Client: The target is [ribosomal protein bS18]-alanine N-acetyltransferase from Shewanella: MAQVLPISLEQLPQMLAVEQLAHPYPWDEATLKSCFGRFYQQLGLFDDDEQLIGFSILQCLFEEATLMNICVMPSYQGKGFGKLLLEQTIASLKAQHIEVLLLEVRVSNTAAIGLYRHLGFIETGSRRNYYHTANGREDALLMELRLHCDIQA

The starting binder is a nanobody, numbered sequentially: EVQLVESGGGVVQPGRSLRLSCAASGFTLSDYIMHWVRQAPGKGLEWIGWIYYGDSTRYNPSLKSLVTISRDDSTNTLYLQMNSLRAEDTAIYYCARLLSLRDPRASHYWGKGTLVTVSS

Co-folded model of the target and the binder:
């Protein structure tokens, strides 16, 4: 049974391996390491053998969180682990009294957008030419999820 | 080389206003979410606010009536306007480019900070 647990800095090599396999444009080690600083939280997805197979990274500023990164190793994709990881991430934020979860996603990432919509994220805007691609740039879709039934913002 | 240099700090009397500057080099400010953060003596970091693509801003709810973040794209400079300063606003003020979402250019950078002391 896969588990979602906090990640420690000692697990940075495992995170880097997952990052490099899961993303066409992976973050470098220094960027991942910086996510153990102030304002950041990390949750790891671990398989039955306690191997790190996915993770999420959050930037939390008062009542507002941003999903900075989420990924699952390719060999574990398509099995509901991305949904599990995101659901547990949302639950963790609710427990911390976070009111809104924000994200930005490449417009071409239809699988991720589909998952976000399924979990109740709504579109709030876009940014033209935000992301690099191999031969140019791509728009970002901006989305948010309100985490409590209380609409006070 | 990415650099952020804060300026405009100093000793100021309560009730006065102060504008802090953050000169950025090595990148274009309007391509990133930019933040102001402060740290009072003996306290943890406190987020002040951010300015985003299209000049949208968000503020710490406890500070939003007292501060304004702006950006001058022609000089690549970020500003923090603070009004009605109080002794509790004494802090080191930092500008920061925190990580952006899934951007190959994503990196974090902090300035060295500028000290504001509110004292009569």
């Amino acid at each position: 049974m896969a588990q979602v647990l906090p990640i420690s800095l000692e697990q940075l090599p495992q995170m880097l391996a997952v990052e490099q396999l899961a993303h066409p444009y992976p973050w470098d080690e220094a960027t991942l390491k910086s996510c153990f600083g102030r304002f950041y939280q990390q949750l790891g997805l671990f398989d039955d053998d306690e191997q790190l197979i996915g993770f999420s990274i959050l930037q939390c500023l008062f009542e507002e969180a941003t999903l900075m990164n989420i990924c699952v190793m390719p060999s574990y994709q398509g099995k509901g682990f991305g949904k599990l990881l995101l659901e547990q991430t949302i639950a963790s934020l609710k427990a911390q009294h976070i009111e809104v979860l924000l994200l930005e996603v490449r417009v071409s990432n239809t699988a991720a957008i589909g998952l976000y919509r399924h979990l109740g994220f709504i579109e709030t805007g876009s940014r033209r030419n935000y992301y690099h691609t191999a031969n140019g740039r791509e728009d970002a879709l901006l989305m948010e999820l309100r985490l409590h039934c209380d609409i006070q913002a | 080389e990415v650099q952020l240099v804060e300026s405009g700090g100093g000793v100021v009397q309560p009730g006065r206003s102060l504008r802090l500057s953050c000169a950025a080099s090595g990148f274009t400010l309007s391509d990133y979410i930019m933040h102001w953060v402060r740290q009072a003596p003996g306290k943890g970091l406190e987020w002040i606010g951010w300015i985003y693509y299209g000049d949208s801003t968000r503020y710490n709810p406890s500070l939003k009536s007292l501060v304004t973040i702006s950006r001058d794209d022609s000089t690549n400079t970020l500003y923090l306007q603070m009004n009605s300063l109080r002794a509790e606003d004494t802090a080191i003020y930092y500008c920061a480019r925190l990580l952006s979402l899934r951007d190959p250019r994503a990196s974090h950078y902090w300035g060295k900070g500028t000290l504001v002391t509110v004292s009569s």

Consultant: Every structure and effect discussed here is computed rather than measured.

Client: The first binder mutant is L98H+R102S, in CDR3. What do the old residues touch, and what happens?

Consultant: The starting nanobody has no reliable placement on the target, so their partners are unknown. The pair is predicted to weaken binding. Placement stays uncertain, and the start remains the incumbent, the design on which we build.

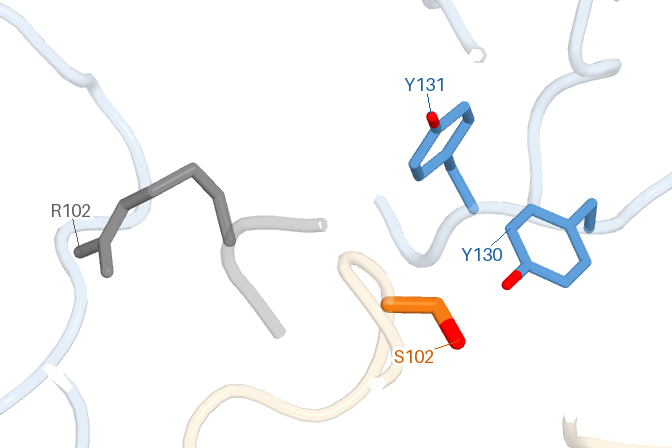
R102S near target Y130 and Y131, with the old binder overlaid on the new pose, old side chain gray, new orange and target blue. Dashes in these pictures mark polar contacts in a single prediction; the description keeps to bonds found in a majority of the models.

Client: What about L101W+R102Q+P104F+R105L, in the same loop?

Consultant: Predicted affinity decreases. The loop loses positive charge and gains aromatic bulk, but no single replacement can be blamed.

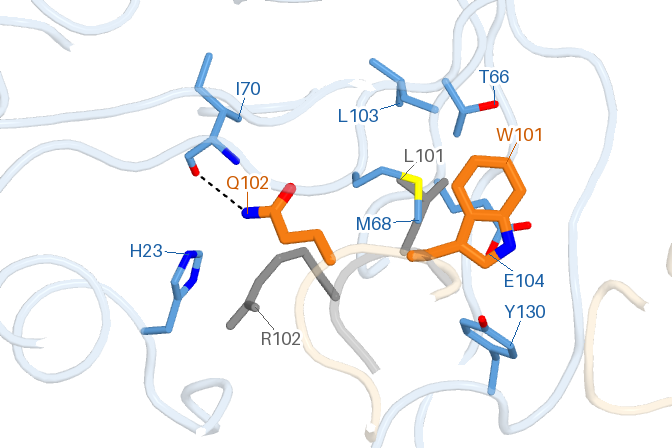
L101W+R102Q with target M68, E104 and Y130.

Client: And removing a CDR3 side chain with L99G?

Consultant: That is computed to be unfavorable. Glycine may loosen the loop or sacrifice packing, though no trustworthy pose supports either idea.

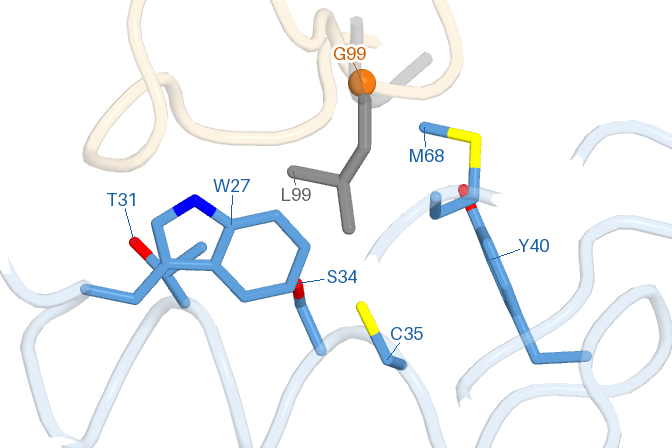
L99G with target W27, Y40 and M68.

Client: What does Y53K do in CDR2?

Consultant: It is predicted to be harmful, with some doubt. A flexible cation replaces an aromatic ring, and neither has identifiable partners.

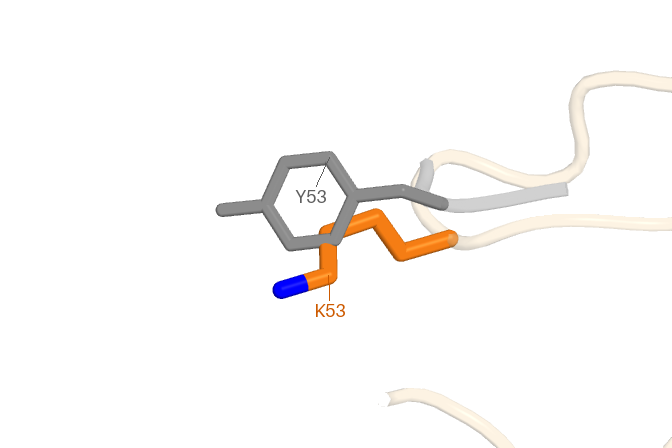
Y53K, with the old binder overlaid on the new pose and no target residue close enough to draw.

Client: Back in CDR3, how does R102Y fare?

Consultant: It is predicted to be deleterious. This isolates the exchange of arginine for an uncharged ring, but the pose is too uncertain to explain it.

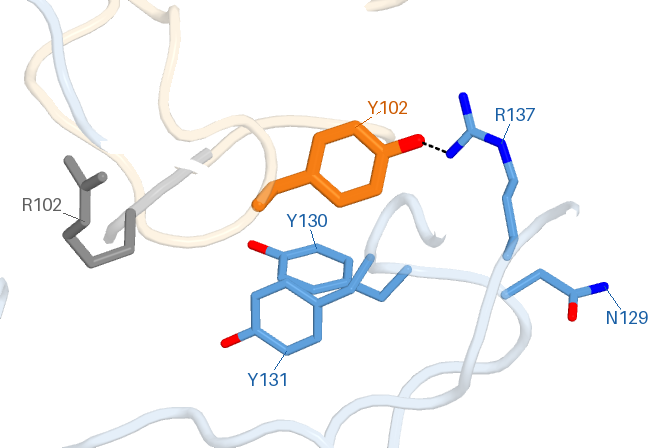
R102Y near target Y130, Y131 and R137, with the old binder overlaid on the new pose.

Client: Suppose CDR3 becomes less polar, with S100A+D103I?

Consultant: Losing the hydroxyl and carboxylate together is predicted to weaken binding. Their contacts remain unresolved.

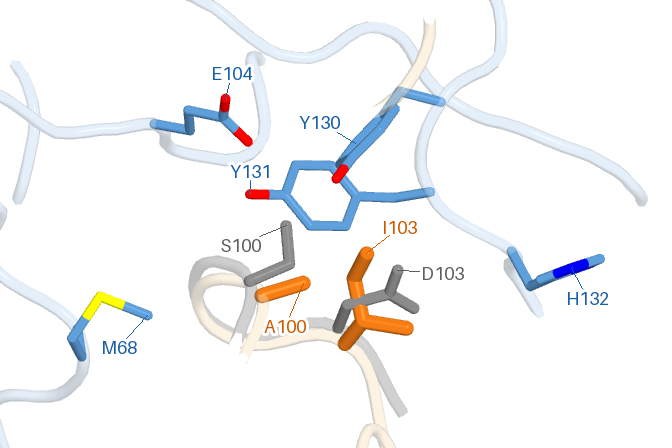
S100A+D103I with target M68, Y130 and H132.

Client: And L98I, which only moves a branch?

Consultant: Predicted affinity falls. Side-chain shape may matter here, although the binder still has no dependable position.

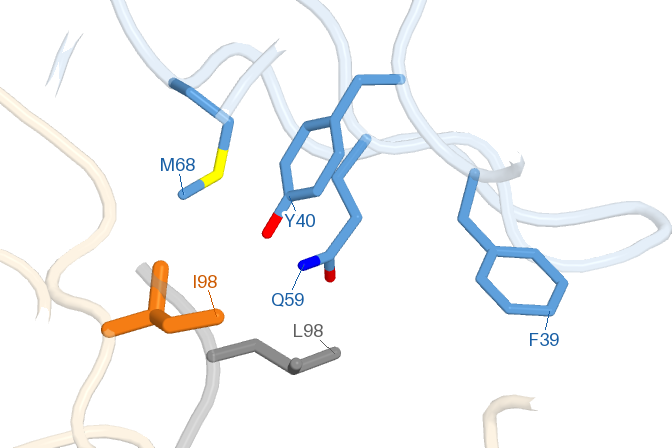
L98I with target F39, Y40 and Q59.

Client: What about Y53W+L99R, across CDR2 and CDR3?

Consultant: The larger ring and added charge are computed to be unfavorable together, with no credible contacts to say why.

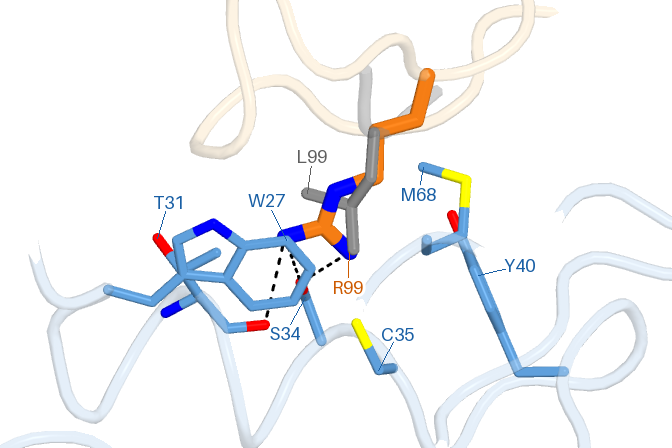
L99R with target W27, Y40 and M68.

Client: Next is I33Y+P104W, in CDR1 and CDR3, where the old partners are also unknown.

Consultant: This is predicted to strengthen binding and becomes the incumbent. A credible pose appears: binder W104 rests against target Y25, and binder Y33 grazes target E104. The added aromatic surface may help seat the loops, though the two contributions cannot be separated.

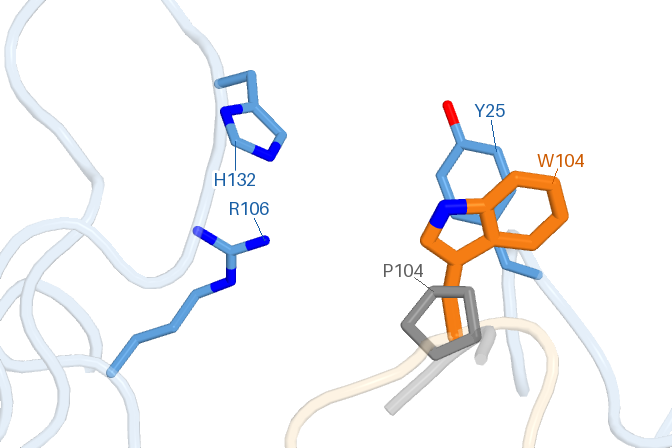
P104W with target Y25, R106 and H132.

Client: Binder L99 now lies against target W27, Y40 and M68, with its backbone hydrogen-bonded to Y40. What does L99P do?

Consultant: Predicted affinity decreases sharply, and the pose becomes unreliable. Proline constrains the backbone, lacks an amide hydrogen and has less reach than leucine, any of which could disturb this contact.

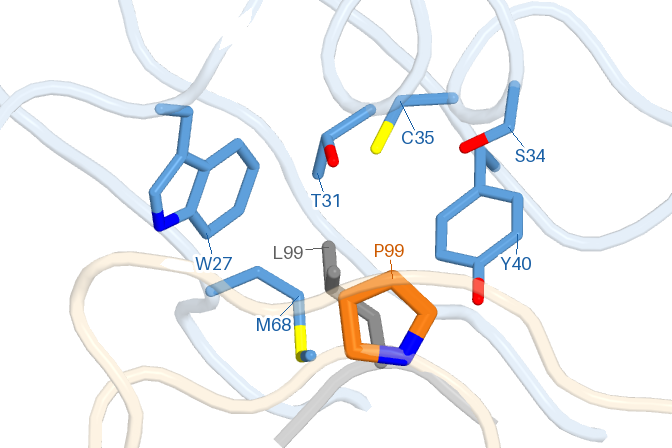
L99P with target W27, Y40 and M68.

Client: Binder S56, in CDR2, has no consistent partner. What about S56D?

Consultant: On this incumbent, it is predicted to be harmful. The mutant cannot be placed with confidence, so contacts offer no explanation.

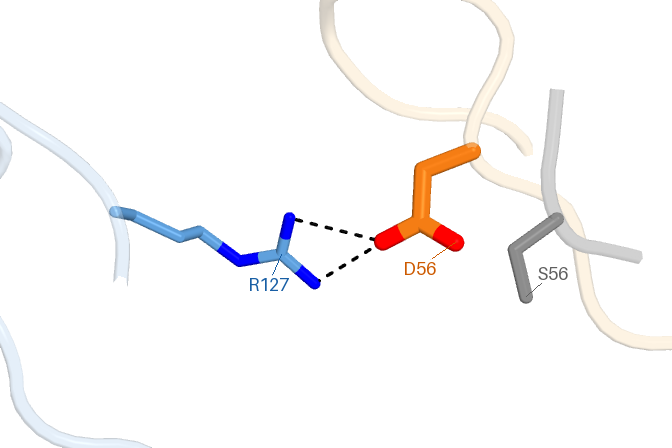
S56D with target R127.

Client: Consider L99I+L101T+S107G+H108D in CDR3. Binder L99 has the contacts just described, L101 meets target M68, S107 brushes target T31, and H108 hydrogen-bonds to target S34 and Y40.

Consultant: The set is predicted to be beneficial, and all four replacements carry forward. Binder I99 keeps target W27 and Y40, trading M68 for T31 and S34. Binder T101 retains target M68 and adds hydrogen bonds to E104 and Y131, suggesting that its methyl and hydroxyl suit a partly polar site. The backbones of binder G107 and D108 bond to target T31 and S34 respectively, and D108 keeps the bond to target Y40.

Elsewhere, binder Y33 takes over from Y52 in hydrogen-bonding to target R127, and binder R102 no longer sits near that like charge. Binder Y52 gains packing with target Y130, while binder L45 exchanges a backbone bond to target R38 for packing. The credit belongs to the whole set.

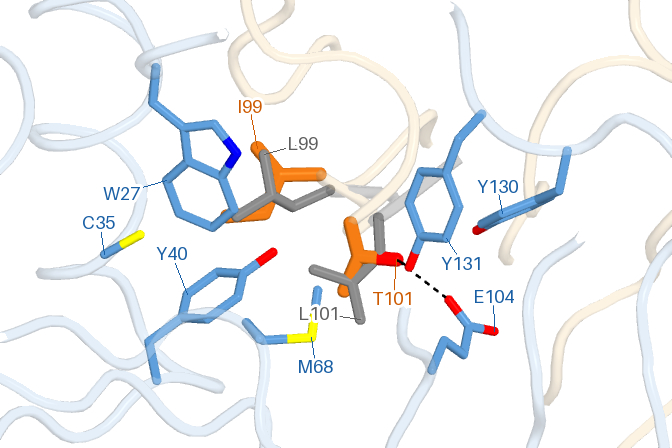
L99I+L101T with target W27, Y40, M68, E104 and Y131.

Client: What about Y33E+Y52F+I99L+T101V? Besides those CDR3 positions, it alters binder Y33, bonded to target E104 and R127, and binder Y52 in CDR2, lying against target R127 and Y130.

Consultant: It is computed to be strongly unfavorable, and no reliable pose survives. Valine lacks threonine's hydroxyl, and the new glutamate could repel target E104, but neither explanation is isolated.

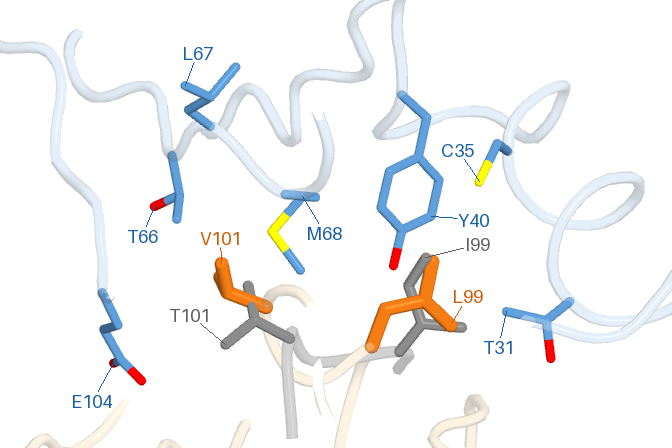
I99L+T101V with target Y40, M68 and E104.

Client: Binder R102 now lies against target Y130 and bonds to its backbone, close to the like charge of target R137. How does R102Y fare here?

Consultant: It is predicted to weaken binding. The tyrosine keeps contact with target Y130 and hydrogen-bonds to R137, but binder Y52 loses target Y130, and binder W104 loses target P26 and D28. Those losses may outweigh relief of the repulsion.

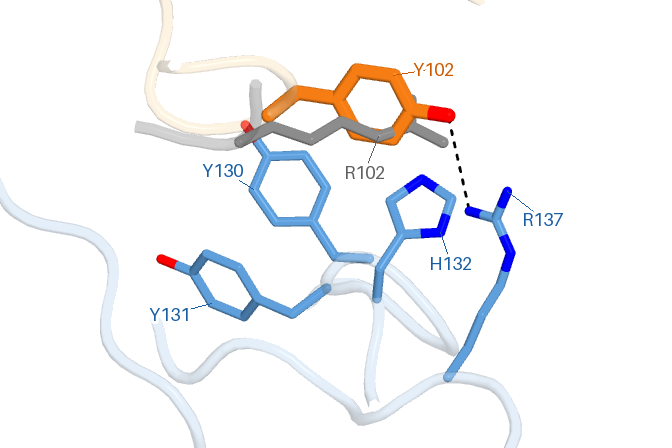
R102Y with target Y130, Y131 and R137.

Client: And I99V+S100Y? Binder I99 contacts target W27, T31, S34 and Y40, while binder S100 only skims target W27, M68 and Y130.

Consultant: Predicted affinity drops steeply. Valine loses target W27 and S34. The tyrosine reaches target M68, while binder T101 loses that contact and its hydrogen bonds to target E104 and Y131. The ring may displace its neighbor, and the shorter valine may also contribute.

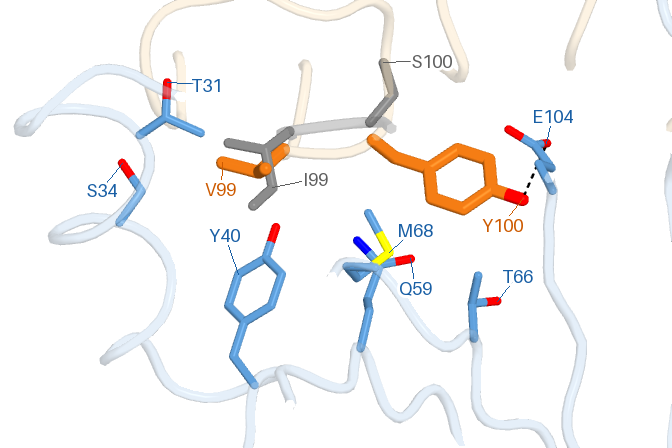
I99V+S100Y with target T31, Y40, M68 and E104.

Client: What of R102P+W104G? Binder R102 engages target Y130, and binder W104 nestles among target Y25, P26, W27 and H132, with a backbone-to-backbone bond to D28.

Consultant: The pair is predicted to be highly deleterious. Proline touches target Y130 and Y131, but glycine offers only a backbone bond to target W27. Hydrogen bonds from binder Y33 to target R127 and binder T101 to target Y131 also disappear. Removing the indole while changing backbone flexibility plausibly unsettles the loop.

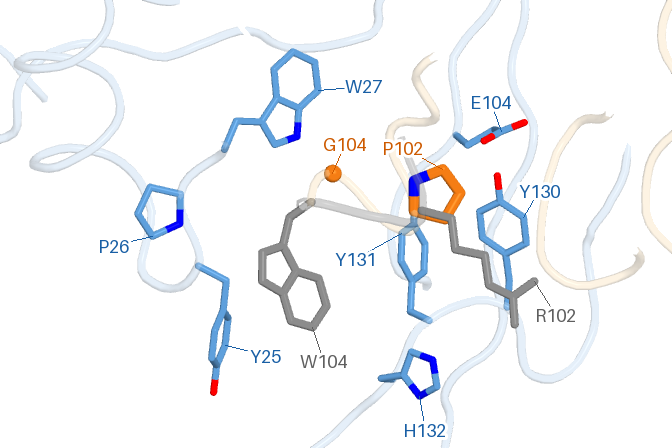
R102P+W104G with target Y25, W27, Y130 and H132.

Client: In this incumbent, binder S56 lightly touches target R127. What does S56D do?

Consultant: Predicted affinity increases, making this the incumbent. Binder D56 forms a salt bridge with target R127. The same replacement is computed to be unfavorable in the earlier background, so the intervening CDR3 changes may position the interface to use the charge.

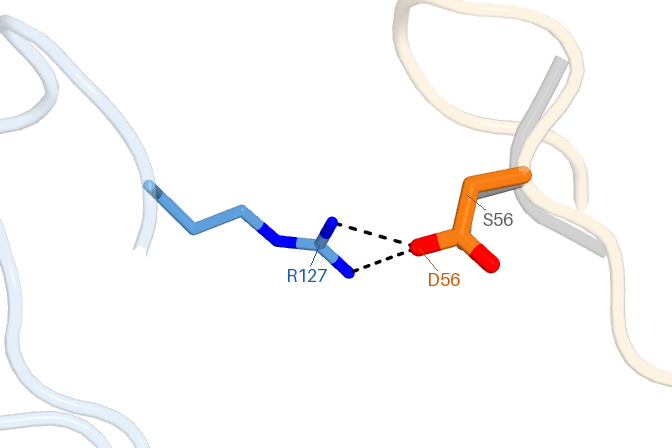
S56D beside target R127.

Client: And I99P? Binder I99 sits against target W27, T31 and Y40, and its backbone bonds to target Y40 and Q59.

Consultant: That is predicted to be harmful. Proline touches target C35 and Y40 but makes neither backbone bond. Binder T101 also loses packing with target Y131, and binder D108 its bond to target Y40. As with L99P, the constrained backbone seems ill suited here.

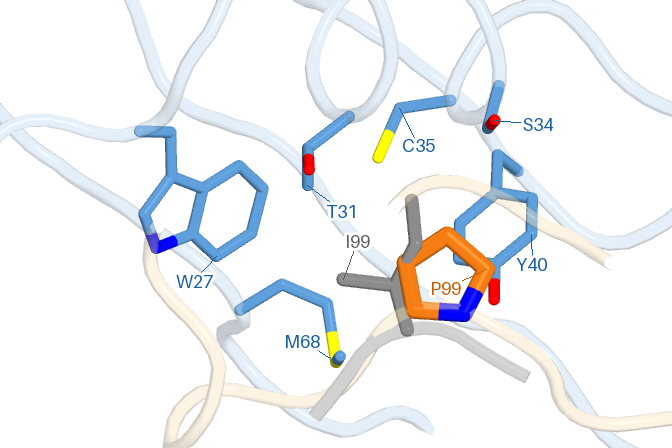
I99P with target W27, C35 and Y40.

Client: Which design comes out best overall?

Consultant: The one carrying I33Y+S56D+L99I+L101T+P104W+S107G+H108D. Its interface is confidently modelled, and it is predicted to bind far more strongly than the start.

Its sequence is: EVQLVESGGGVVQPGRSLRLSCAASGFTLSDYYMHWVRQAPGKGLEWIGWIYYGDDTRYNPSLKSLVTISRDDSTNTLYLQMNSLRAEDTAIYYCARLISTRDWRAGDYWGKGTLVTVSS

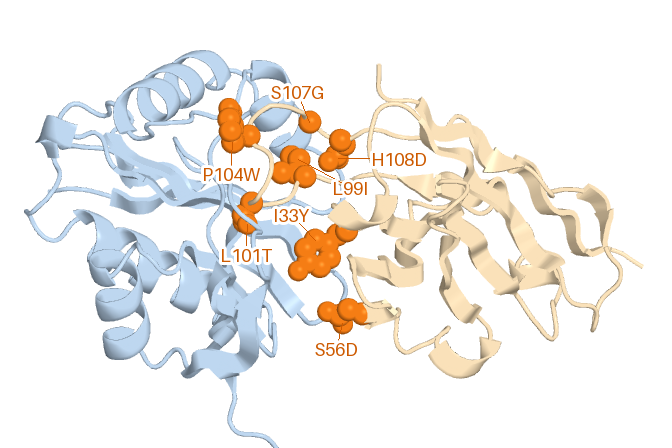
The final complex, with target pale blue, binder pale orange and side chains differing from the start as orange spheres.

Client: What does this target want from a binder?

Consultant: The predictions favor a CDR3 combining packing with hydrogen bonds: isoleucine at 99 against target W27 and Y40, a small hydroxyl-bearing residue at 101 for target E104 and Y131, arginine at 102 along target Y130, and tryptophan at 104 against target Y25 through W27. Binder G107 and D108 bond to the target helix bearing T31 and S34. Several of these arrive together, so their individual value is inferred.

Around target R127, the favored binder has tyrosines at 33 and 52 and, with that CDR3 in place, aspartate at 56. The framework participates too, though its preferences are untested: binder V37, W47 and W110 cover target F39, binder N60 and P61 meet target F62, and binder R58 pairs with target E64.

The predictions argue against proline or glycine at binder position 99, isoleucine at 98 and tyrosine at 102. They also disfavor combinations that add bulk at 100, remove the hydroxyl at 101 or strip the ring from 104.